The surface that this nanobody covers on the putative zinc ribbon domain-containing protein from Bacillota is mostly helical, edged by loops, and combines oily and aromatic side chains with charged ones. Every structure and every binding effect described here was computed, none was measured, and whether any of these designs really binds is unknown. Residues are numbered sequentially along each chain.

Target sequence: MKICQSCGMGIEQDEQKGTNVDATLSEEYCIFCFKDGAFTNDLTIDQYVEIGLDYSPEYQAAGTEEEKTRIKVQARTYLATLKRWK

Starting nanobody: QVQLVESGGGLVQAGDSLRVSCAGSGFTFSDYRMGWFRQAPGKEREFVASIDTLDFITYADSVRGRFTISRDNAESMMYLQMNSLKPEDTAVYYCAANRRAGPFFPPGATYDYWGQGTQVTVSS

The predicted pose of the binder on its target:
């Protein structure tokens, strides 16, 4: 299974894939992360994690700082395994 | 076509247990983050529990210790075992799927697919 090496979303279908500078489809990055051979943002991994938390129902539902931290750490740990963030 | 169908809802008394199920079709179940949400009358839909593609499980604090999420990828089924039910648990329960999201939600990503819901009513 192919996943975006920037955000972890699936890119099995062509409409999910980003674009290289020559307009061919990327086999490594999704359409939201990669256009015209470049990432769509210049965020650090920590900045990207923080922005992503706003979209996490799990994080929004956490009632304690311990649970919020657990969710954040798992998200960062996962992103750190992806090619963009190594 | 991705479809999600909930079943197993019903009327129970406070303190009872109930298991709701979600049947999925049209996708490879192990490739998706799966979740349970609920909506009580007059309230916003709220997160209950999820299991991601790495089997990382998260519960809302209001259900932690009482509810257990699980899934059977071979049968394309997800379950929510609800123990020690309270009247506050009364809601329509929805299963949902997010396209291959791991523990991280990228900006703009949301649960893409939703079932029609199953009613759970807990009387006092």
């Amino acid at each position: 299974m192919k996943i975006c090496q920037s955000c972890g979303m699936g890119i099995e279908q062509d409409e999910q894939k980003g674009t290289n500078v020559d307009a061919t489809l990327s086999e490594e990055y999704c359409i939201f992360c990669f256009k015209d051979g470049a990432f769509t943002n210049d965020l650090t991994i920590d900045q990207y994690v923080e922005i992503g938390l706003d979209y996490s129902p799990e994080y929004q539902a956490a009632g304690t700082e311990e649970e919020k931290t657990r969710i954040k750490v798992q998200a960062r740990t996962y992103l750190a395994t992806l090619k963009r963030w190594k | 076509q991705v479809q999600l169908v909930e079943s197993g809802g019903g009327l129970v008394q406070a303190g009872d247990s109930l298991r709701v199920s979600c049947a999925g079709s049209g996708f490879t179940f192990s490739d998706y983050r799966m979740g349970w949400f609920r909506q009580a009358p007059g309230k916003e839909r709220e997160f209950v529990a999820s299991i991601d593609t790495l089997d990382f499980i998260t519960y809302a604090d209001s259900v932690r210790g009482r509810f257990t999420i699980s899934r059977d990828n071979a049968e394309s089924m997800m379950y929510l075992q609800m123990n020690s039910l309270k009247p506050e648990d009364t809601a329509v329960y929805y299963c949902a799927a997010n396209r291959r999201a791991g523990p991280f939600f990228p900006p703009g990503a949301t649960y893409d697919y939703w079932g029609q819901g199953t009613q759970v009513t807990v009387s006092s």

In the starting model, the nanobody's third loop (CDR3) supplied most of the contact. Its Phe104 lay among the target's Cys7, Tyr48, Val49, Gly52, Ala75 and Leu79, while its Phe105 rested on the target's Tyr55, Ser56 and Pro57. The target's Glu58 was met by three binder residues: Arg33 in CDR1 through a salt bridge, and Ser50 in CDR2 and Tyr111 in CDR3 through hydrogen bonds. Further along, the binder's Phe56 (CDR2) covered the target's Arg70 and Gln74, and its framework Arg64 paired with the target's Glu67. This design was the first reference.

The first round combined G102A and G108S, both in CDR3. All told, the variant was predicted to bind the target more weakly, and the reference was kept. Gly102 had only grazed the target's Tyr78 and Gly108 its Tyr55; the new Ala102 and Ser108 held no steady contact. The whole pose moved, and binder Pro103 lost the target's Gln74 and Tyr78. Glycine is the smallest residue, so even these small side chains may have disturbed the loop, though the pair cannot be separated.

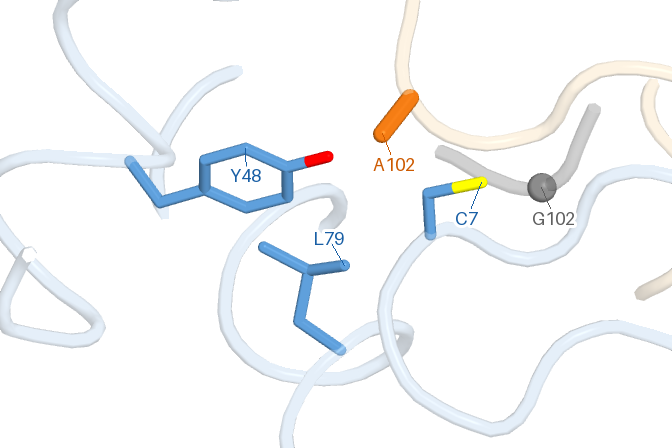
Close-up of G102A, with the old binder laid onto the new pose, the old side chain in gray, the new one in orange and the target's Cys7, Tyr48 and Leu79 in blue. In every panel, a dashed line is a polar contact in that particular model; a bond that most other predictions lack is treated as absent in the text.

The next round joined S50N in CDR2 with A109T in CDR3. With these introduced, the modelled complex with the target was much weaker, and the reference stayed in place. Ser50 had touched and hydrogen-bonded to the target's Glu58, while Ala109 had brushed Met9 and Tyr55. The variant's predicted placement was too uncertain to read new contacts from. Asparagine is bulkier than serine and may have fitted poorly beside Glu58, but A109T could also have contributed.

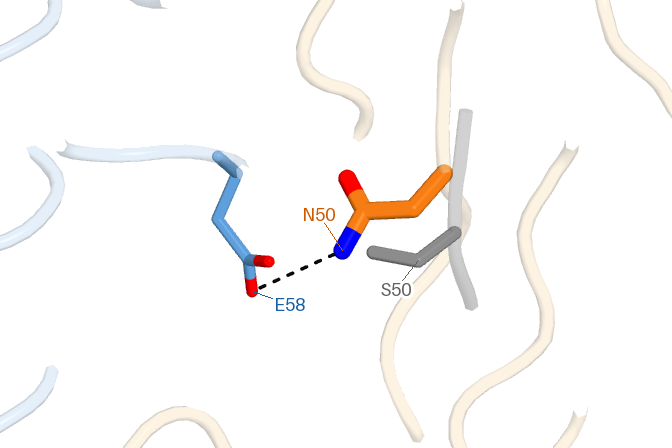
Close-up of S50N beside the target's Glu58.

P106A and A109L, both in CDR3, came together in the following round. Once they were introduced, the predicted interaction persisted essentially unaltered, and the reference was not replaced. Pro106 had rested on the target's Cys7, whereas Ala106 only skimmed Tyr48 and Tyr55. Leu109 settled against Met9, and the binder's Ala101 gained contact with Ile3 and a backbone hydrogen bond to Tyr78. Binder Phe104 lost Ala75 and Pro107 lost Tyr48. The gains may roughly have paid for the losses.

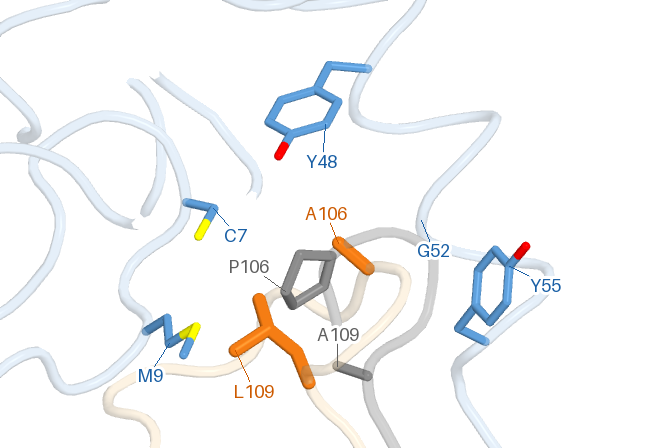
Close-up of P106A and A109L with the target's Cys7, Met9, Tyr48, Gly52 and Tyr55.

Another round paired F56Y in CDR2 with P106T in CDR3. Looking at these edits, the computed binding verdict was strongly unfavorable, so the reference remained. Both new residues kept their predecessors' partners: Tyr56 lay on the target's Arg70 and Gln74, and Thr106 on Cys7. Nearby, binder Phe104 lost Tyr48 and Leu79, while Phe105 exchanged Tyr55 for Gly52, Ala75 and Leu79. This reshuffling does not by itself explain so large a drop.

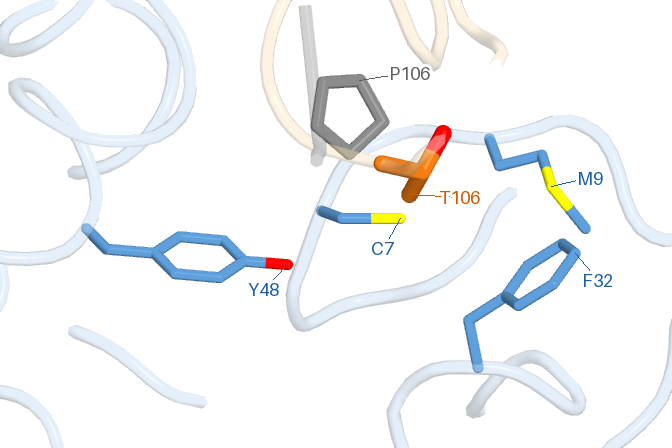
Close-up of P106T with the target's Cys7, Met9, Phe32 and Tyr48.

R33M in CDR1 was then combined with P107L in CDR3. All told, this variant was predicted to bind the target far more weakly, and the reference was retained. Arg33 had formed a salt bridge with the target's Glu58; Met33 merely grazed that residue. Pro107 had touched Tyr48, Ile51 and Tyr55, but Leu107 turned to the target's Phe32. Methionine carries no charge to answer Glu58, a likely part of the loss, although P107L changed contacts too.

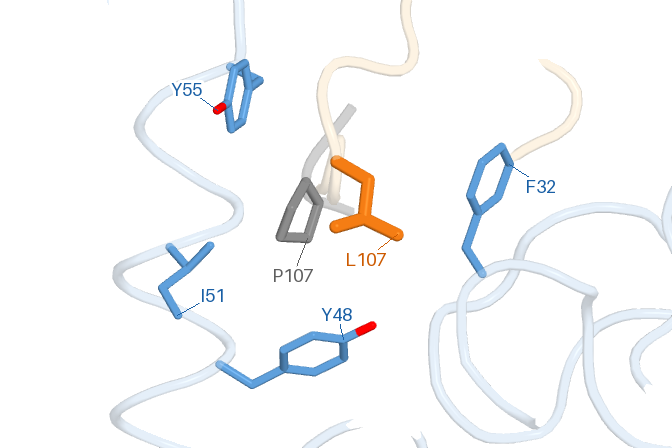
Close-up of P107L with the target's Phe32, Tyr48, Ile51 and Tyr55.

The neighboring CDR3 edits F104Y and F105K were tried next. When they were introduced, the modelled complex was weaker, and the reference did not change. Phe104's broad set of contacts gave way to Tyr104 touching the target's Leu43 and Ile51. Lys105 kept Tyr55 and gained a backbone hydrogen bond to Tyr48, but lost Ser56 and Pro57. The pose shifted, and binder Pro103 and Pro106 lost their contacts. A charged lysine may suit this largely nonpolar spot less well than phenylalanine, though the two edits cannot be judged apart.

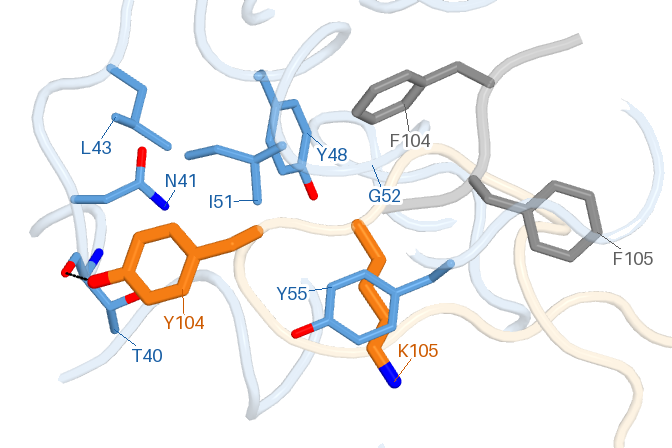
Close-up of F104Y and F105K, with the old binder laid onto the new pose and the target's Thr40, Asn41, Leu43, Tyr48, Ile51, Gly52 and Tyr55 drawn.

In the round after that, F56Q in CDR2 accompanied F104K in CDR3. Once both were introduced, the predicted interaction weakened greatly, leaving the reference as before. Phe56 had covered the target's Arg70 and Gln74, and Phe104 had filled the oily patch around Tyr48 and Leu79. No dependable pose emerged for the variant, so its contacts cannot be described. Putting a charged lysine in place of Phe104 plausibly hurt, but F56Q also removed an aromatic ring.

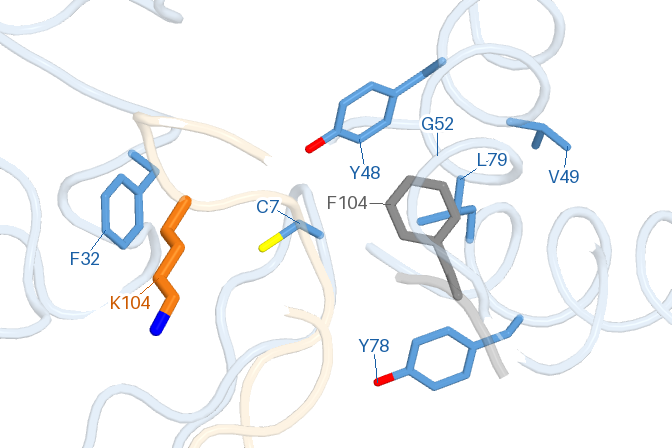
Close-up of F104K, with the variant laid onto the reference pose and the target's Cys7, Phe32, Tyr48, Val49, Gly52, Tyr78 and Leu79 drawn.

R100F and G108F placed two aromatic residues in CDR3. Looking at the pair, the computed verdict was neutral, and the reference stayed. Arg100 had touched the target's Met1, while Phe100 moved to Met9. Gly108 had barely met Tyr55, while Phe108 lay against Cys7 and the target's Phe32. The added nonpolar contact brought no predicted benefit, and the contacts do not show why.

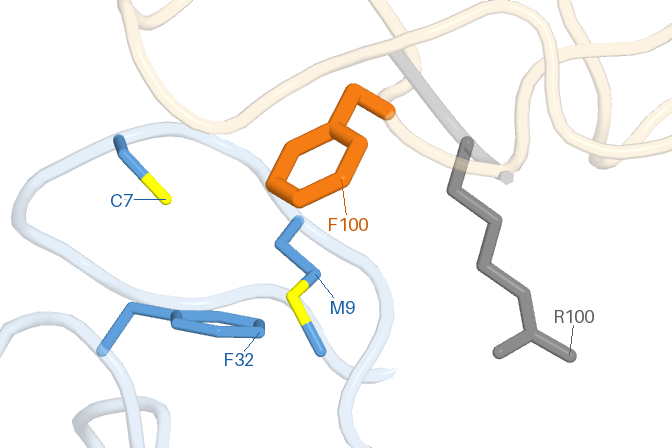
Close-up of R100F, with the old binder laid onto the new pose and the target's Cys7, Met9 and Phe32 drawn.

S50E in CDR2 then met F105L in CDR3. All told, the variant was expected to bind the target far more weakly, and the reference was kept. Ser50 had hydrogen-bonded to the target's Glu58, and Phe105 had covered Tyr55, Ser56 and Pro57. The model gave no trustworthy placement of the new side chains. Glutamate at 50 would bring a second negative charge toward Glu58, a plausible source of trouble, but the loss of the aromatic ring at 105 may also have mattered.

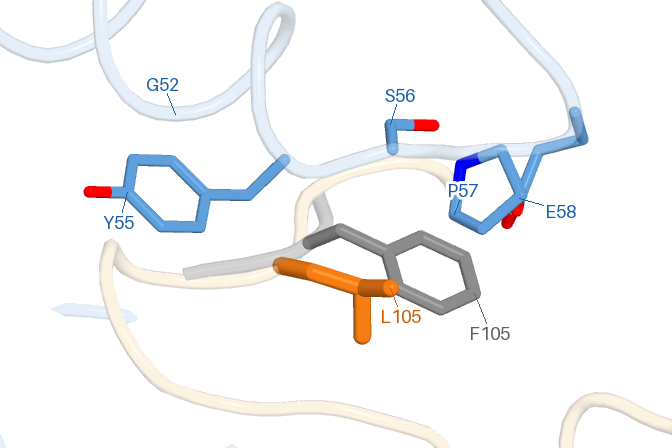
Close-up of F105L with the target's Gly52, Tyr55, Ser56, Pro57 and Glu58.

F56M in CDR2 and P106R in CDR3 formed the following pair. With them in place, the modelled complex was much weaker, and the reference carried on unchanged. Met56 kept the target's Gln74 but lost Arg70. Arg106 still touched Cys7 and added the target's Phe32, while binder Ala101 gained Ile3 and Phe104 lost Ala75. Methionine lacks phenylalanine's aromatic ring, which may have weakened the hold on this patch, but the share due to P106R is unknown.

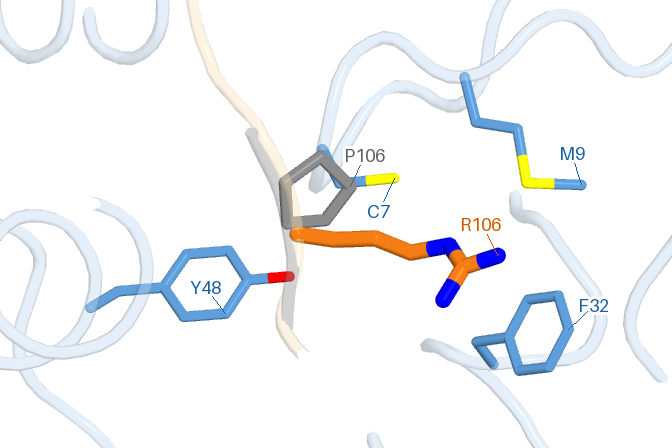
Close-up of P106R with the target's Cys7, Met9, Phe32 and Tyr48.

The next CDR3 pair was R100Y with F105W. Once these were introduced, the predicted interaction between binder and target strengthened, and the double variant became the new reference. Tyr100 left the target's Met1 for Met9. Trp105 kept Tyr55, Ser56 and Pro57, and added both contact and a hydrogen bond with Glu58; binder Phe104 also gained Tyr78. Tryptophan is a larger aromatic that can also hydrogen-bond, which may account for some of the gain, though R100Y may share the credit.

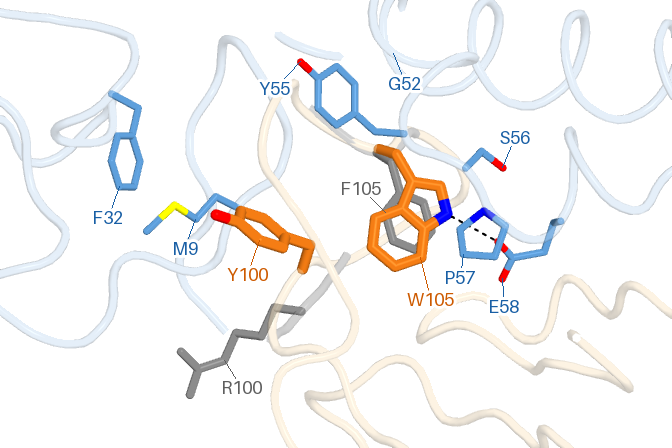
Close-up of R100Y and F105W with the target's Met9, Phe32, Gly52, Tyr55, Ser56, Pro57 and Glu58.

On this reference, G102I was joined with W105L, again in CDR3. Looking at these edits, the computed binding verdict was strongly unfavorable, and the reference held. Ile102 gained the target's Tyr78, but Leu105 only grazed Cys7 and Tyr55, giving up the hydrogen bond to Glu58. The pose shifted, with binder Pro103 losing Gln74 and Tyr78 and Phe104 losing Cys7. Leucine has neither an aromatic ring nor a polar group to replace what tryptophan offered, a probable part of the drop.

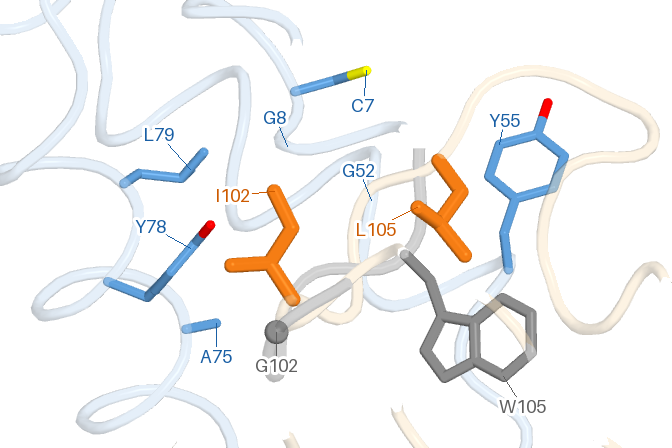
Close-up of G102I and W105L with the target's Cys7, Gly8, Gly52, Tyr55, Ala75, Tyr78 and Leu79.

M34T in CDR1 and T58S in CDR2 followed. All told, the variant was predicted to bind the target more strongly, and it became the reference, retaining Tyr100 and Trp105. Position 34 touched nothing on the target before or after. Ser58 kept Thr58's contact with Glu58. Nearby, the binder's Asp61 gained a backbone-to-backbone hydrogen bond with the target's Ala61, and its Arg64 no longer sat close to the like-charged Arg70. Those changes may have helped, but neither edit can be singled out.

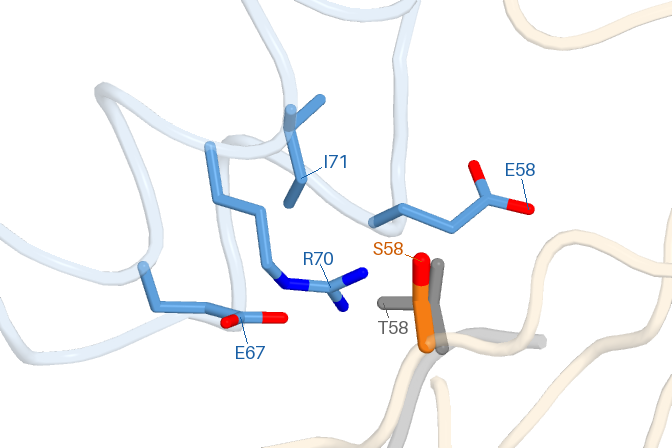
Close-up of T58S with the target's Glu58, Glu67, Arg70 and Ile71.

D52N in CDR2 was next combined with A101P in CDR3. When both were introduced, the modelled complex was much weaker, so the reference was preserved. Neither Asp52 nor Asn52 held a steady contact. Ala101 had made backbone hydrogen bonds to the target's Gly8 and Tyr78; Pro101 lost both and touched Met1 and Ile3 instead. Binder Tyr111 also lost Pro57. Proline's ring limits backbone hydrogen bonding, which probably explains part of the result.

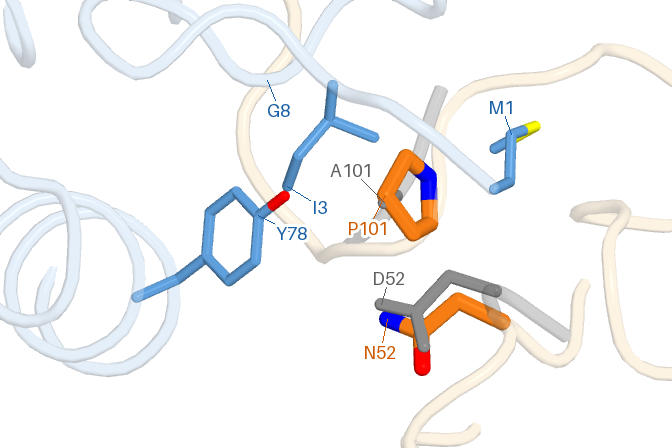
Close-up of D52N and A101P with the target's Met1, Ile3, Gly8 and Tyr78.

D52N then returned alongside W105F in CDR3. Once they were introduced, the predicted interaction weakened, and the reference was retained. Asn52 this time hydrogen-bonded to the target's Gln74. Phe105 kept Tyr55, Ser56 and Pro57 but lost Glu58 altogether. Binder Leu54 lost Tyr78, and Phe104 gained Val49 while losing Ala75 and Tyr78. Phenylalanine cannot make a side-chain hydrogen bond as tryptophan can, which may explain some of the decline.

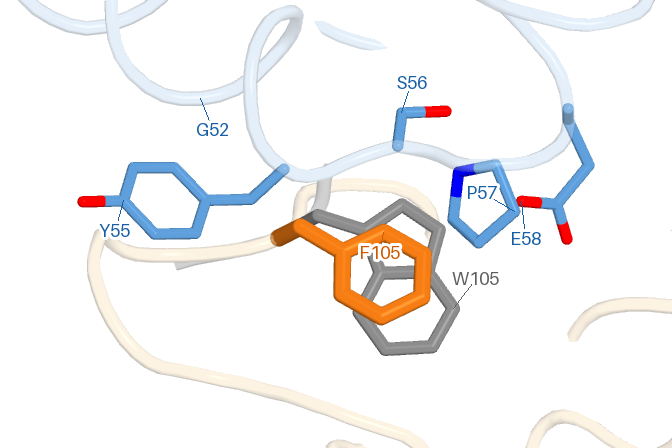
Close-up of W105F with the target's Gly52, Tyr55, Ser56, Pro57 and Glu58.

A101P also returned, now with G108P, both in CDR3. Looking at this pair, the computed verdict was strongly unfavorable, and the reference was unchanged. Pro101 again gave up the backbone hydrogen bonds to the target's Gly8 and Tyr78 for contact with Met1 and Ile3, while Pro108 held nothing steadily. Binder Asp31, Leu54 and Pro103 each lost a contact, despite gains by Asp52, Tyr100 and Phe104. The missing backbone bonds again offer a plausible partial reason.

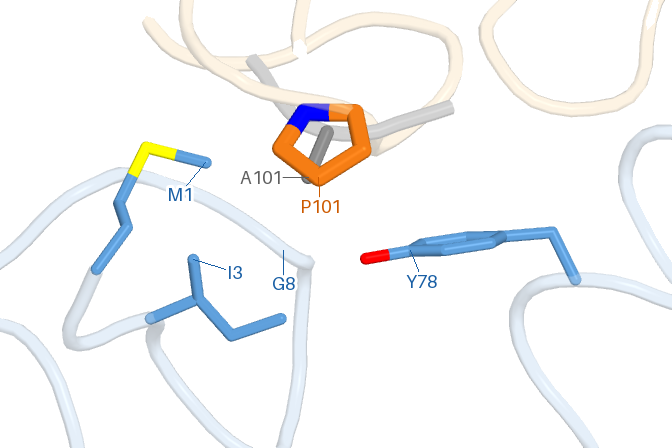
Close-up of A101P with the target's Met1, Ile3, Gly8 and Tyr78.

L54I in CDR2 was paired with F104Y in CDR3. All told, the variant was predicted to bind the target no differently, and the reference was not replaced. Ile54 only brushed the target's Gln74, where Leu54 had covered Tyr78. Tyr104 kept Cys7, Tyr48, Gly52 and Leu79, gained Val49, and lost Ala75 and Tyr78. Its side chain also hydrogen-bonded to the backbone of Tyr48, a polar gain that may have offset the lost packing.

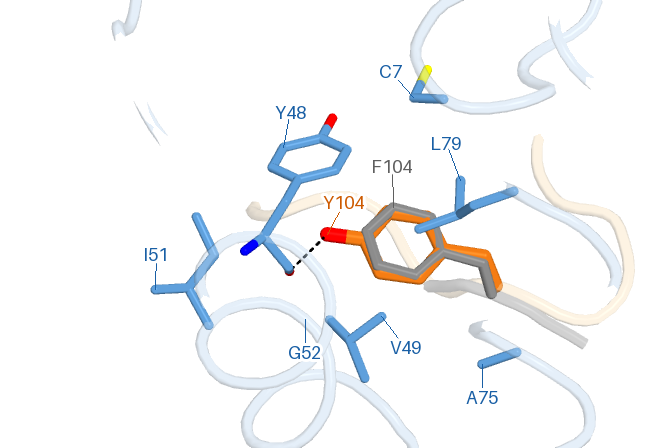
Close-up of F104Y with the target's Cys7, Tyr48, Val49, Ile51, Gly52, Ala75 and Leu79.

The best design overall was therefore the reference carrying R100Y, F105W, M34T and T58S, predicted to bind more strongly than the starting nanobody.

Best design: QVQLVESGGGLVQAGDSLRVSCAGSGFTFSDYRTGWFRQAPGKEREFVASIDTLDFISYADSVRGRFTISRDNAESMMYLQMNSLKPEDTAVYYCAANRYAGPFWPPGATYDYWGQGTQVTVSS

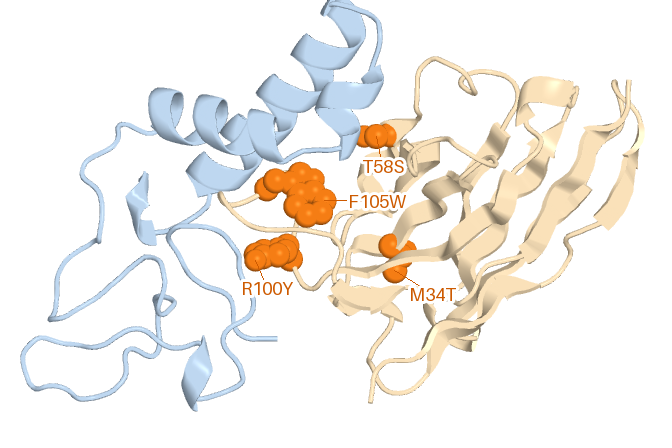
The whole complex of the best design, with the target in pale blue, the binder in pale orange and the side chains that differ from the start shown as orange spheres.

For this target, the predictions favor a CDR3 with large aromatic side chains at its center. At binder position 105, tryptophan looked best, spanning the target's Tyr55, Ser56 and Pro57 while also reaching Glu58; the variants with phenylalanine, leucine or lysine there fared worse, always alongside another edit. Position 104 favors an aromatic residue among Cys7, Tyr48, Gly52 and Leu79. Tyrosine was tolerated there in one pairing, while lysine appeared only in a much weaker one.

Around the target's Glu58, the predictions favor keeping the positive charge of Arg33 and the small, polar Ser50; the asparagine and glutamate variants at 50 were both much weaker, though neither was tested alone. Phe56 is best kept over Arg70 and Gln74, since every pairing that replaced it fell sharply. Serine at 58 and tyrosine at 100 belong to the best design, but their separate value is unproven.

The loop's backbone also deserves care. Proline at 101 is best avoided, because both variants carrying it lost the hydrogen bonds to Gly8 and Tyr78 and were much weaker. Gly102 is the safer choice over alanine or isoleucine, again with the doubt that comes from paired edits. Position 106 seems more forgiving, as alanine was tolerated there alongside A109L.